User: The target is an HMA domain-containing protein from unclassified Spiroplasma.

Target sequence: MTLVKIHVPELICSSCSMAIEKRLKKIPNIEFQIGIVTRTVKITYDETLVTKEVIFQQIKKAGYDFDEIATEQL

Starting nanobody, numbered sequentially along the chain: QVQLQESGGGLVQPGGSLRLSCAASGSIRSLDVVGWYRQAPGKQREPVAISFPDDDISYAEPVKGRFTISRDNAQNKVYLQMNSLKPEDTAVYYCWLHLRRTETSSWGQGTQVTVSS

Here is the predicted structure of the unmutated complex.
Amino acid sequence: MTLVKIHVPELICSSCSMAIEKRLKKIPNIEFQIGIVTRTVKITYDETLVTKEVIFQQIKKAGYDFDEIATEQL
Amino acid sequence: QVQLQESGGGLVQPGGSLRLSCAASGSIRSLDVVGWYRQAPGKQREPVAISFPDDDISYAEPVKGRFTISRDNAQNKVYLQMNSLKPEDTAVYYCWLHLRRTETSSWGQGTQVTVSS
């Protein structure tokens, strides 16, 4: 499992977080936490099934730009 | 239990095409997340193409524009059209099915694709 943290400057409301959540829920073995106050998304994924590129494509498809904060193998 | 069986692999010259097929059988209500993975000798198995529900598809960068994943949900079949094949595409290709309801993955036994002159 790999943990990636991103900062989403436009994550300011519940509808923003719902759009991101809808995209991430399609990914196998995904766990995530969306912090509206911090405008961060913490994503835990199975790196043997999906790549970080797949995760980022889903966030972009939700319509949001973002910056990667950190990535660490758990 | 779900069983996956691949077919369509073989030996092909560079620039050639192959179409891989995967039939899913057993206790299956519907396809959910499906994909194709490949493993070259001495390398880890890697995703090639993943088809999420609602025609949301992700391709690995080296195959974009050359490979096309498709599915037939009514027949429980998954396909990979491989065009403009290169020697670096040589690998065992695996069909993969993931059911999000149970978070369960199923894998085929693999089919060999060899691109060589």
């Amino acid at each position: 499992m790999t943990l990636v943290k991103i900062h989403v400057p436009e994550l300011i409301c519940s509808s923003c977080s719902m759009a991101i959540e809808k995209r991430l829920k399609k990914i196998p073995n995904i766990e995530f936490q969306i912090g509206i106050v911090t405008r961060t998304v913490k994503i835990t994924y199975d790196e043997t099934l999906v790549t970080k590129e797949v995760i980022f494509q889903q966030i972009k498809k939700a319509g949001y730009d973002f910056d990667e904060i950190a990535t660490e193998q758990l | 239990q779900v069983q996956l069986q691949e077919s369509g692999g073989g030996l092909v010259q560079p620039g050639g095409s192959l179409r891989l097929s995967c039939a899913a059988s057993g206790s299956i209500r519907s396809l959910d997340v499906v994909g194709w993975y490949r493993q070259a000798p001495g390398k880890q198995r890697e995703p090639v193409a993943i088809s999420f529900p609602d025609d949301d598809i992700s391709y690995a960068e080296p195959v974009k524009g050359r490979f096309t994943i498709s599915r037939d949900n009514a027949q429980n079949k998954v396909y990979l059209q491989m065009n403009s094949l290169k020697p670096e595409d040589t690998a065992v290709y695996y069909c993969w099915l993931h059911l999000r309801r149970t978070e369960t993955s199923s894998w085929g036994q693999g089919t060999q694709v060899t691109v060589s002159s």

Model: All structures and outcomes here are computed predictions, with no experiment to confirm them.

User: The first step puts serine in place of Arg29 and phenylalanine in place of Ser58 in the binder. What's the predicted effect on binding?

Model: Strongly positive, and both replacements are kept. In CDR2, Ser58 touches the target's Val54 and hydrogen-bonds to its Gln57. Phe58 gives up that bond but lies against both residues and the target's Glu53, while the binder's Pro47 and Ile50 gain contact with Val54 and some CDR3 contacts shift. Position 29 has no lasting contact either way, so the ring's broader packing is the likelier cause, though this step doesn't isolate it.

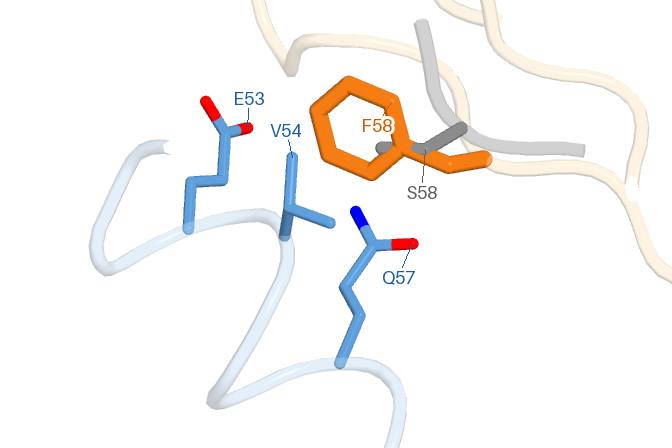
Phenylalanine (orange) in place of Ser58 (gray), with the target's Glu53, Val54 and Gln57 in blue. Dashes in these pictures mark polar contacts in a single prediction; some don't hold up in repeat predictions, and the text doesn't count them.

User: Does isoleucine in place of Phe52, with threonine in place of Tyr59, weaken or strengthen the modelled association?

Model: It weakens it greatly, so neither is kept. Phe52 rests against the target's Lys26 and Ile27, whereas isoleucine reaches only Lys26. Backbone hydrogen bonds from binder positions 59 and 57 to the target's Gln57 and Lys61 also disappear, along with some packing on its Val54. Either replacement could be unsettling CDR2.

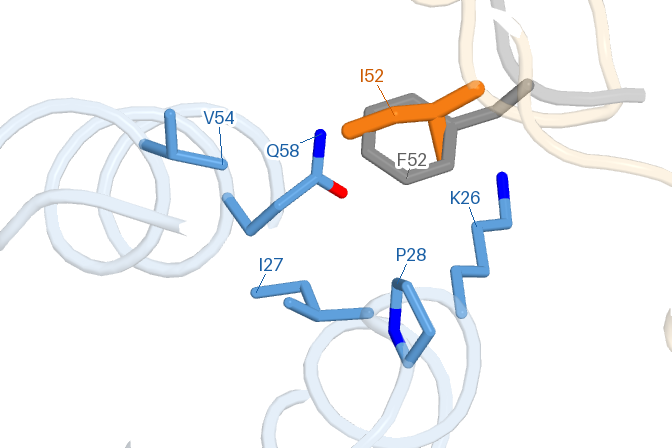
Isoleucine in place of Phe52, with the target's Lys26, Ile27 and Pro28.

User: Give a verdict on tyrosine in place of Arg100: tighter, looser or the same predicted binding?

Model: Looser, so arginine stays. From CDR3, Arg100 hydrogen-bonds to the backbone of the target's Lys25 and Lys26, while tyrosine finds no stable contact. Arginine's long, flexible side chain probably suits the carbonyls exposed at this helix end.

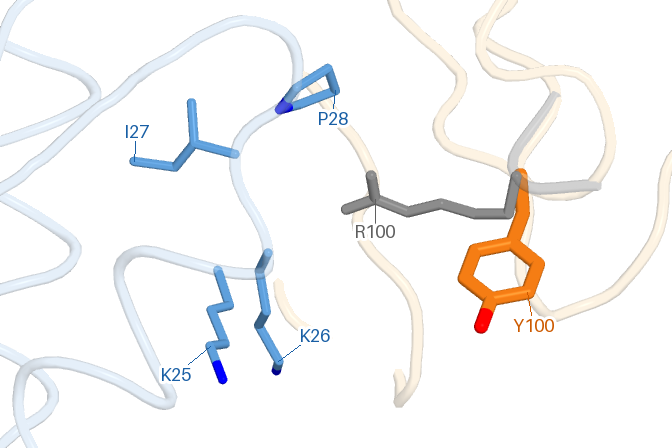
Tyrosine in place of Arg100, with the target's Lys25 through Pro28.

User: How do threonine in place of Phe58 and asparagine in place of Ser105 affect predicted binding?

Model: Very negatively, and both are dropped. Threonine still touches the target's Val54 and Gln57 but no longer reaches its Glu53. Asn105, in CDR3, hydrogen-bonds to the target's Asn29, which serine only grazes. Losing the ring plausibly outweighs that new bond.

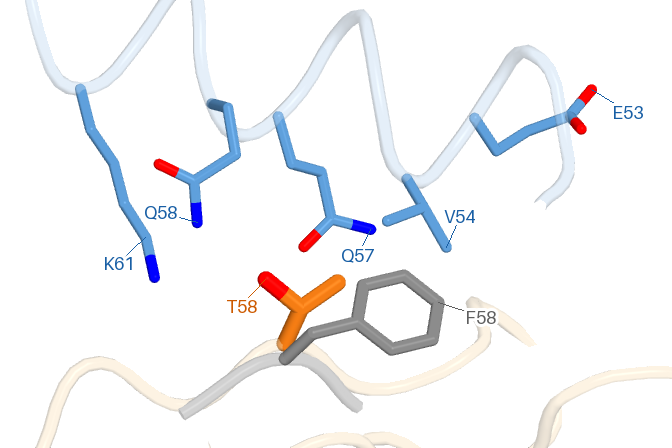
Threonine in place of Phe58, with the target's Glu53, Val54 and Gln57.

User: Is tryptophan in place of Ile57 expected to weaken or strengthen the association?

Model: Neither, to any clear degree, so Ile57 remains. Tryptophan keeps the backbone hydrogen bond to the target's Lys61, leans on that residue and adds a backbone bond to its Gln58. The binder's Phe52 also gains contact with Gln58, but Asp56 loses its bond there. The gains and the loss may roughly cancel.

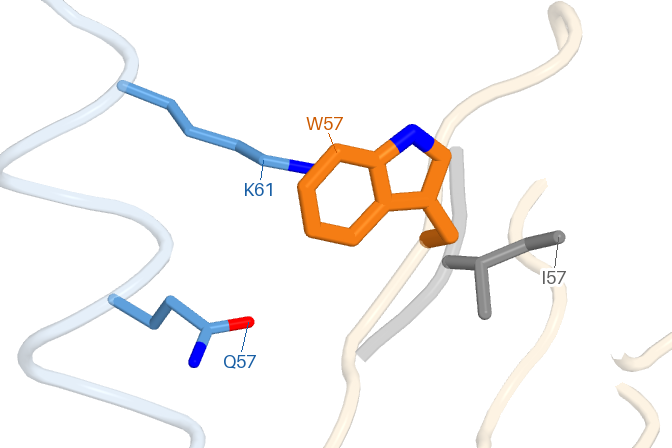
Tryptophan in place of Ile57, with the target's Gln57 and Lys61.

User: With leucine in place of Phe58, is modelled binding tighter, looser or the same?

Model: Much looser, so phenylalanine stays. Leucine touches the target's Val54, Gln57, Gln58 and Lys61 but misses its Glu53, and the binder's Pro47 loses contact with Val54. Being hydrophobic seems insufficient here, and a flat ring may fit this helix face better than a branched chain.

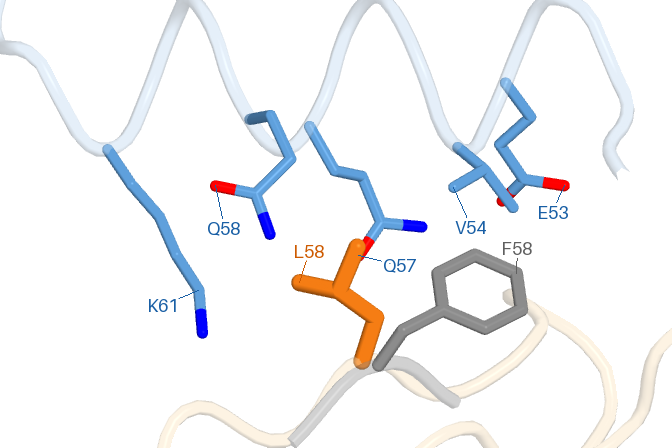
Leucine in place of Phe58, with the target's Glu53, Val54, Gln57, Gln58 and Lys61.

User: What's the computed effect on binding of aspartate in place of Ile57 and threonine in place of Phe58?

Model: Strongly negative, and the pair is discarded. In the best design so far, Ile57's backbone bonds to the target's Lys61 while Phe58 covers the same helix. The variant has no reliable placement on the target, so its contacts can't explain the result, although the loss fits the earlier steps that remove the ring.

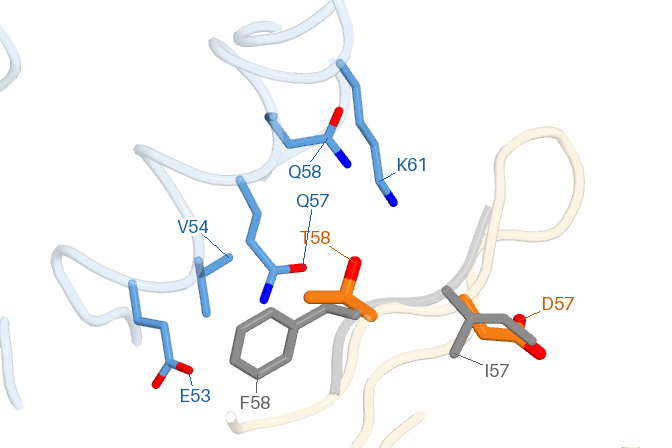
Aspartate in place of Ile57 and threonine in place of Phe58, overlaid on the earlier design's pose beside the target's Glu53, Val54, Gln57 and Lys61.

User: Do alanine in place of Pro53 and lysine in place of Arg100 weaken or strengthen the predicted association?

Model: They weaken it, and neither carries forward. Pro53's faint contact with the target's Lys26 goes, as do Arg100's bonds to the target backbone, though the binder's Asp54 gains a salt bridge to Lys26. Lys100 holds no lasting contact, which suggests that positive charge alone can't stand in for arginine's hydrogen-bonding group. The alanine may also contribute.

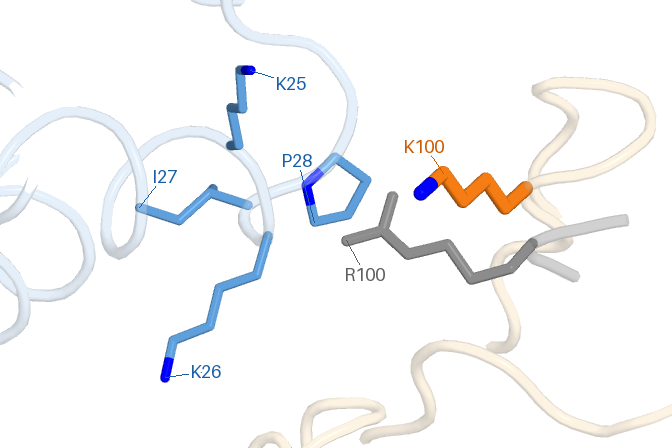
Lysine in place of Arg100, with the target's Lys25 through Pro28.

User: What's the verdict on aspartate in place of Ser105: tighter, looser or the same?

Model: Tighter, by prediction, and this becomes the best design so far. Serine only brushes the target's Asn29, whereas aspartate hydrogen-bonds to it. A carboxylate is a good acceptor for an amide's hydrogens, and that bond apparently outweighs the lost contact between the binder's Trp107 and the target's Leu49.

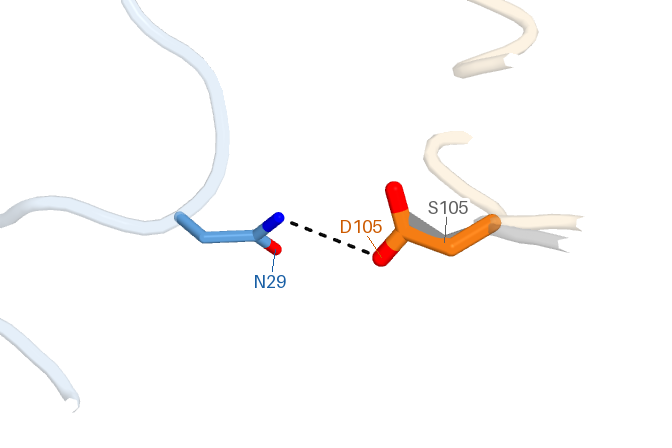
Aspartate in place of Ser105, with the target's Asn29.

User: What effect on binding is expected from leucine in place of Phe52 and alanine in place of His98?

Model: A strongly negative one, so both original residues stay. Phe52 sits against the target's Lys26 and Ile27, and His98 against its Pro28. Removing both rings may leave that stretch poorly covered, but the variant's pose is too uncertain to show new contacts or to divide the blame.

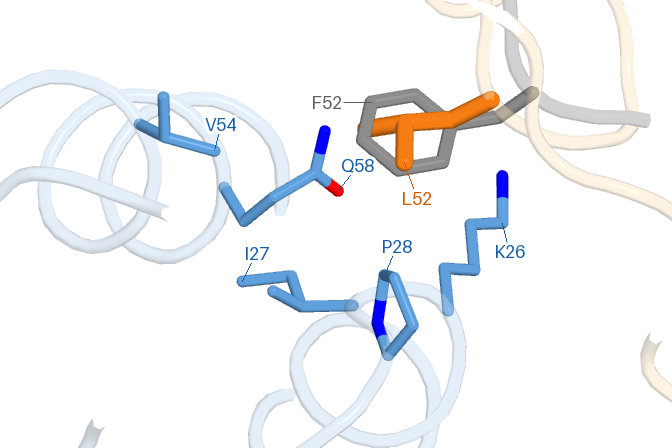
Leucine in place of Phe52, with the target's Lys26, Ile27 and Pro28.

User: Does tyrosine in place of Asp56, with glycine in place of Asp105, weaken or strengthen the computed association?

Model: It weakens it sharply, and both aspartates are retained. Asp56 forms salt bridges with the target's Arg23, Lys26 and Lys61 and hydrogen-bonds to its Gln58. Uncharged tyrosine merely skims Arg23 and Gln58, and glycine loses the bond to the target's Asn29. Leaving the positive cluster without its partner probably costs a lot, though the replacements aren't separated.

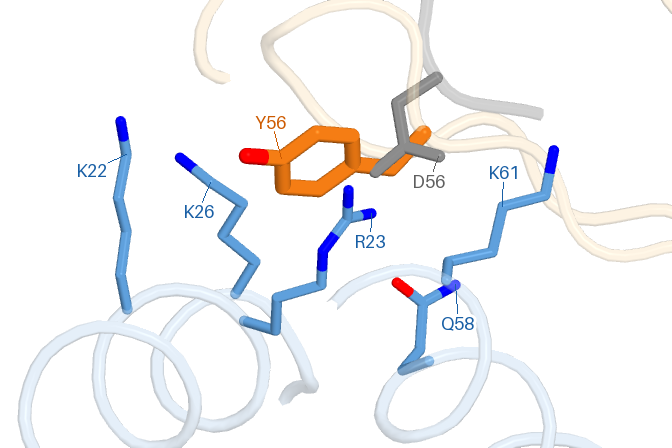
Tyrosine in place of Asp56, with the target's Arg23, Lys26, Gln58 and Lys61.

User: Is predicted binding tighter, looser or the same with tyrosine in place of Phe52?

Model: Much looser, so the best design so far is unchanged. Both rings lie against the target's Lys26 and Ile27, and the only contact lost is between the binder's Ile50 and the target's Val54. The added hydroxyl may be awkward to accommodate, but the contacts don't account for so large a drop.

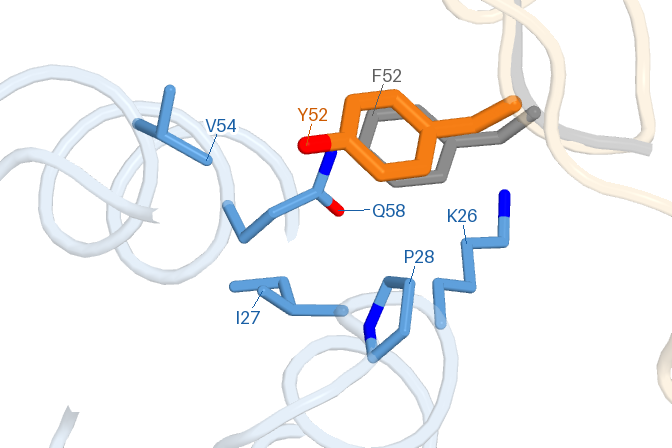
Tyrosine in place of Phe52, with the target's Lys26, Ile27 and Val54.

User: What's the modelled effect on binding of valine in place of Ile50 and tyrosine in place of Asp56?

Model: Strongly negative, and neither is adopted. Valine shortens a side chain that touches the target's Val54, and tyrosine removes the charge facing its Arg23, Lys26 and Lys61. No dependable pose emerges. Both steps containing Tyr56 fare badly, which points toward the lost charge without isolating it.

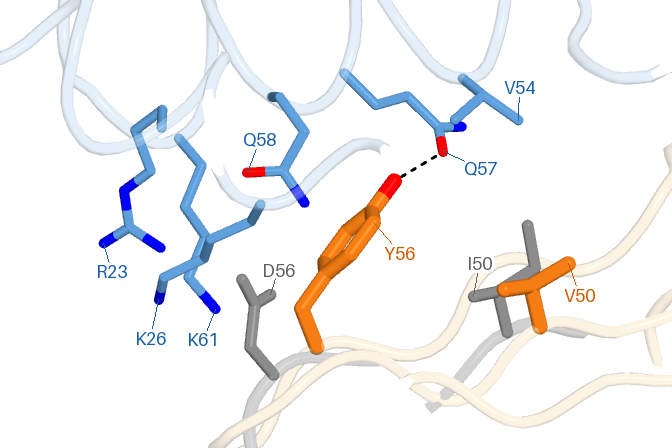
Valine in place of Ile50 and tyrosine in place of Asp56, with the target's Arg23, Lys26, Val54 and Lys61.

User: Do tyrosine in place of Phe52 and glutamate in place of Pro53 weaken or strengthen the predicted association?

Model: They strengthen it, and both carry forward. Tyr52 keeps the contact with the target's Lys26 but loses its Ile27. The binder's new Glu53 has no stable contact where proline grazes Lys26, and Arg100 loses its bond to the target's Lys25. Meanwhile the binder's Asp54 gains a salt bridge to Lys26.

Since tyrosine alone does badly, glutamate makes the difference in this pairing, perhaps by freeing the loop or adding negative charge near a positive patch. The salt bridge can't be the whole explanation, because it also appears in losing variants.

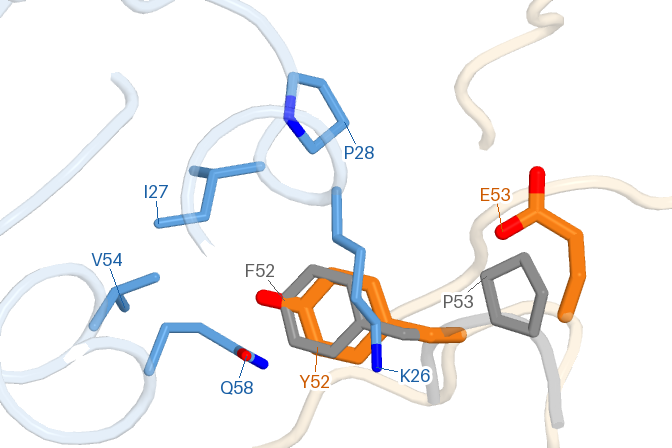
Tyrosine in place of Phe52 and glutamate in place of Pro53, with the target's Lys26, Ile27 and Pro28.

User: Give a verdict on serine in place of Phe58: tighter, looser or the same computed binding?

Model: Looser, so Phe58 is kept. The ring's packing against the target's Glu53, Val54 and Gln57 gives way to glancing contacts with its Gln57, Gln58 and Lys61. This restores the starting residue on its own, supporting the idea that phenylalanine contributes to the first step's gain.

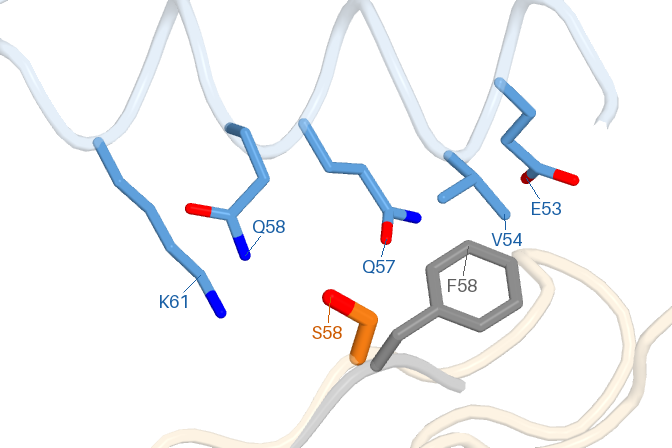
Serine in place of Phe58, with the target's Glu53, Val54, Gln57, Gln58 and Lys61.

User: How do leucine in place of Val33 and glutamine in place of Asp54 affect expected binding?

Model: Very negatively, and both are rejected. Val33, in CDR1, touches the target's Pro28, and Asp54 pairs with its Lys26. Leucine may crowd the proline, and neutral glutamine can't form a salt bridge, but the variant can't be placed reliably enough to tell which matters.

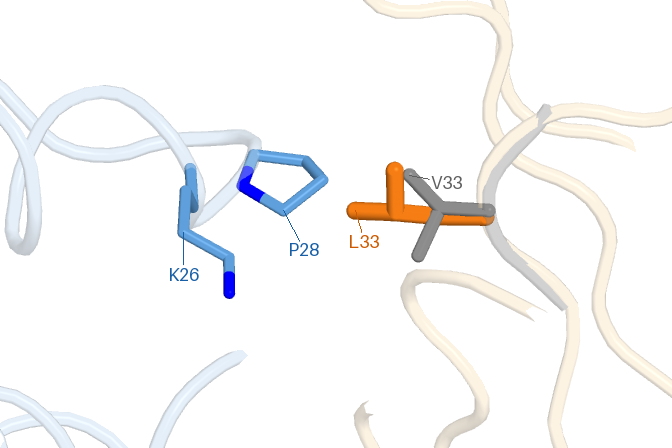
Leucine in place of Val33, overlaid on the earlier design's pose beside the target's Lys26 and Pro28.

User: Which design is best overall?

Model: The one carrying Ser29, Tyr52, Glu53, Phe58 and Asp105. Its predicted binding is far better than the starting nanobody's, and its interface is modelled with confidence.

Final sequence: QVQLQESGGGLVQPGGSLRLSCAASGSISSLDVVGWYRQAPGKQREPVAISYEDDDIFYAEPVKGRFTISRDNAQNKVYLQMNSLKPEDTAVYYCWLHLRRTETDSWGQGTQVTVSS

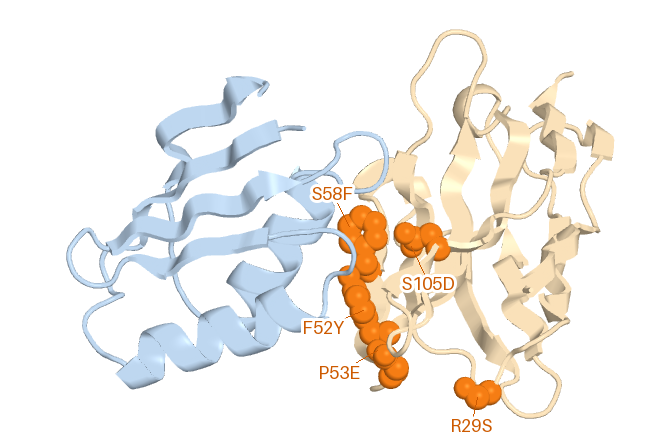
The whole final complex, with the target pale blue, the binder pale orange and the side chains that differ from the start as orange spheres.

User: What does this target want from a binder?

Model: The predictions favor an acidic, aromatic CDR2. The binder's Asp56 meets the target's Arg23, Lys26 and Lys61, with Asp54 also pairing with Lys26, while Phe58 covers the target helix at Glu53, Val54 and Gln57. Binder position 52 does best with a ring against Lys26, but tyrosine is favored only with glutamate beside it.

In CDR3, they favor arginine at 100 for the target backbone at Lys26, and aspartate at 105 for its Asn29. Supporting contacts come from the binder's Val33, Trp96 and His98 on the target's Pro28, Pro47 and Ile50 on its Val54, and Tyr37 and Trp107 on its Leu49, though none of these is varied alone.

The predictions argue against small or branched side chains at binder position 58, replacing Arg100 and, less certainly, neutralizing Asp54 or Asp56. Extra contacts don't guarantee a gain, and neighboring replacements are best judged together.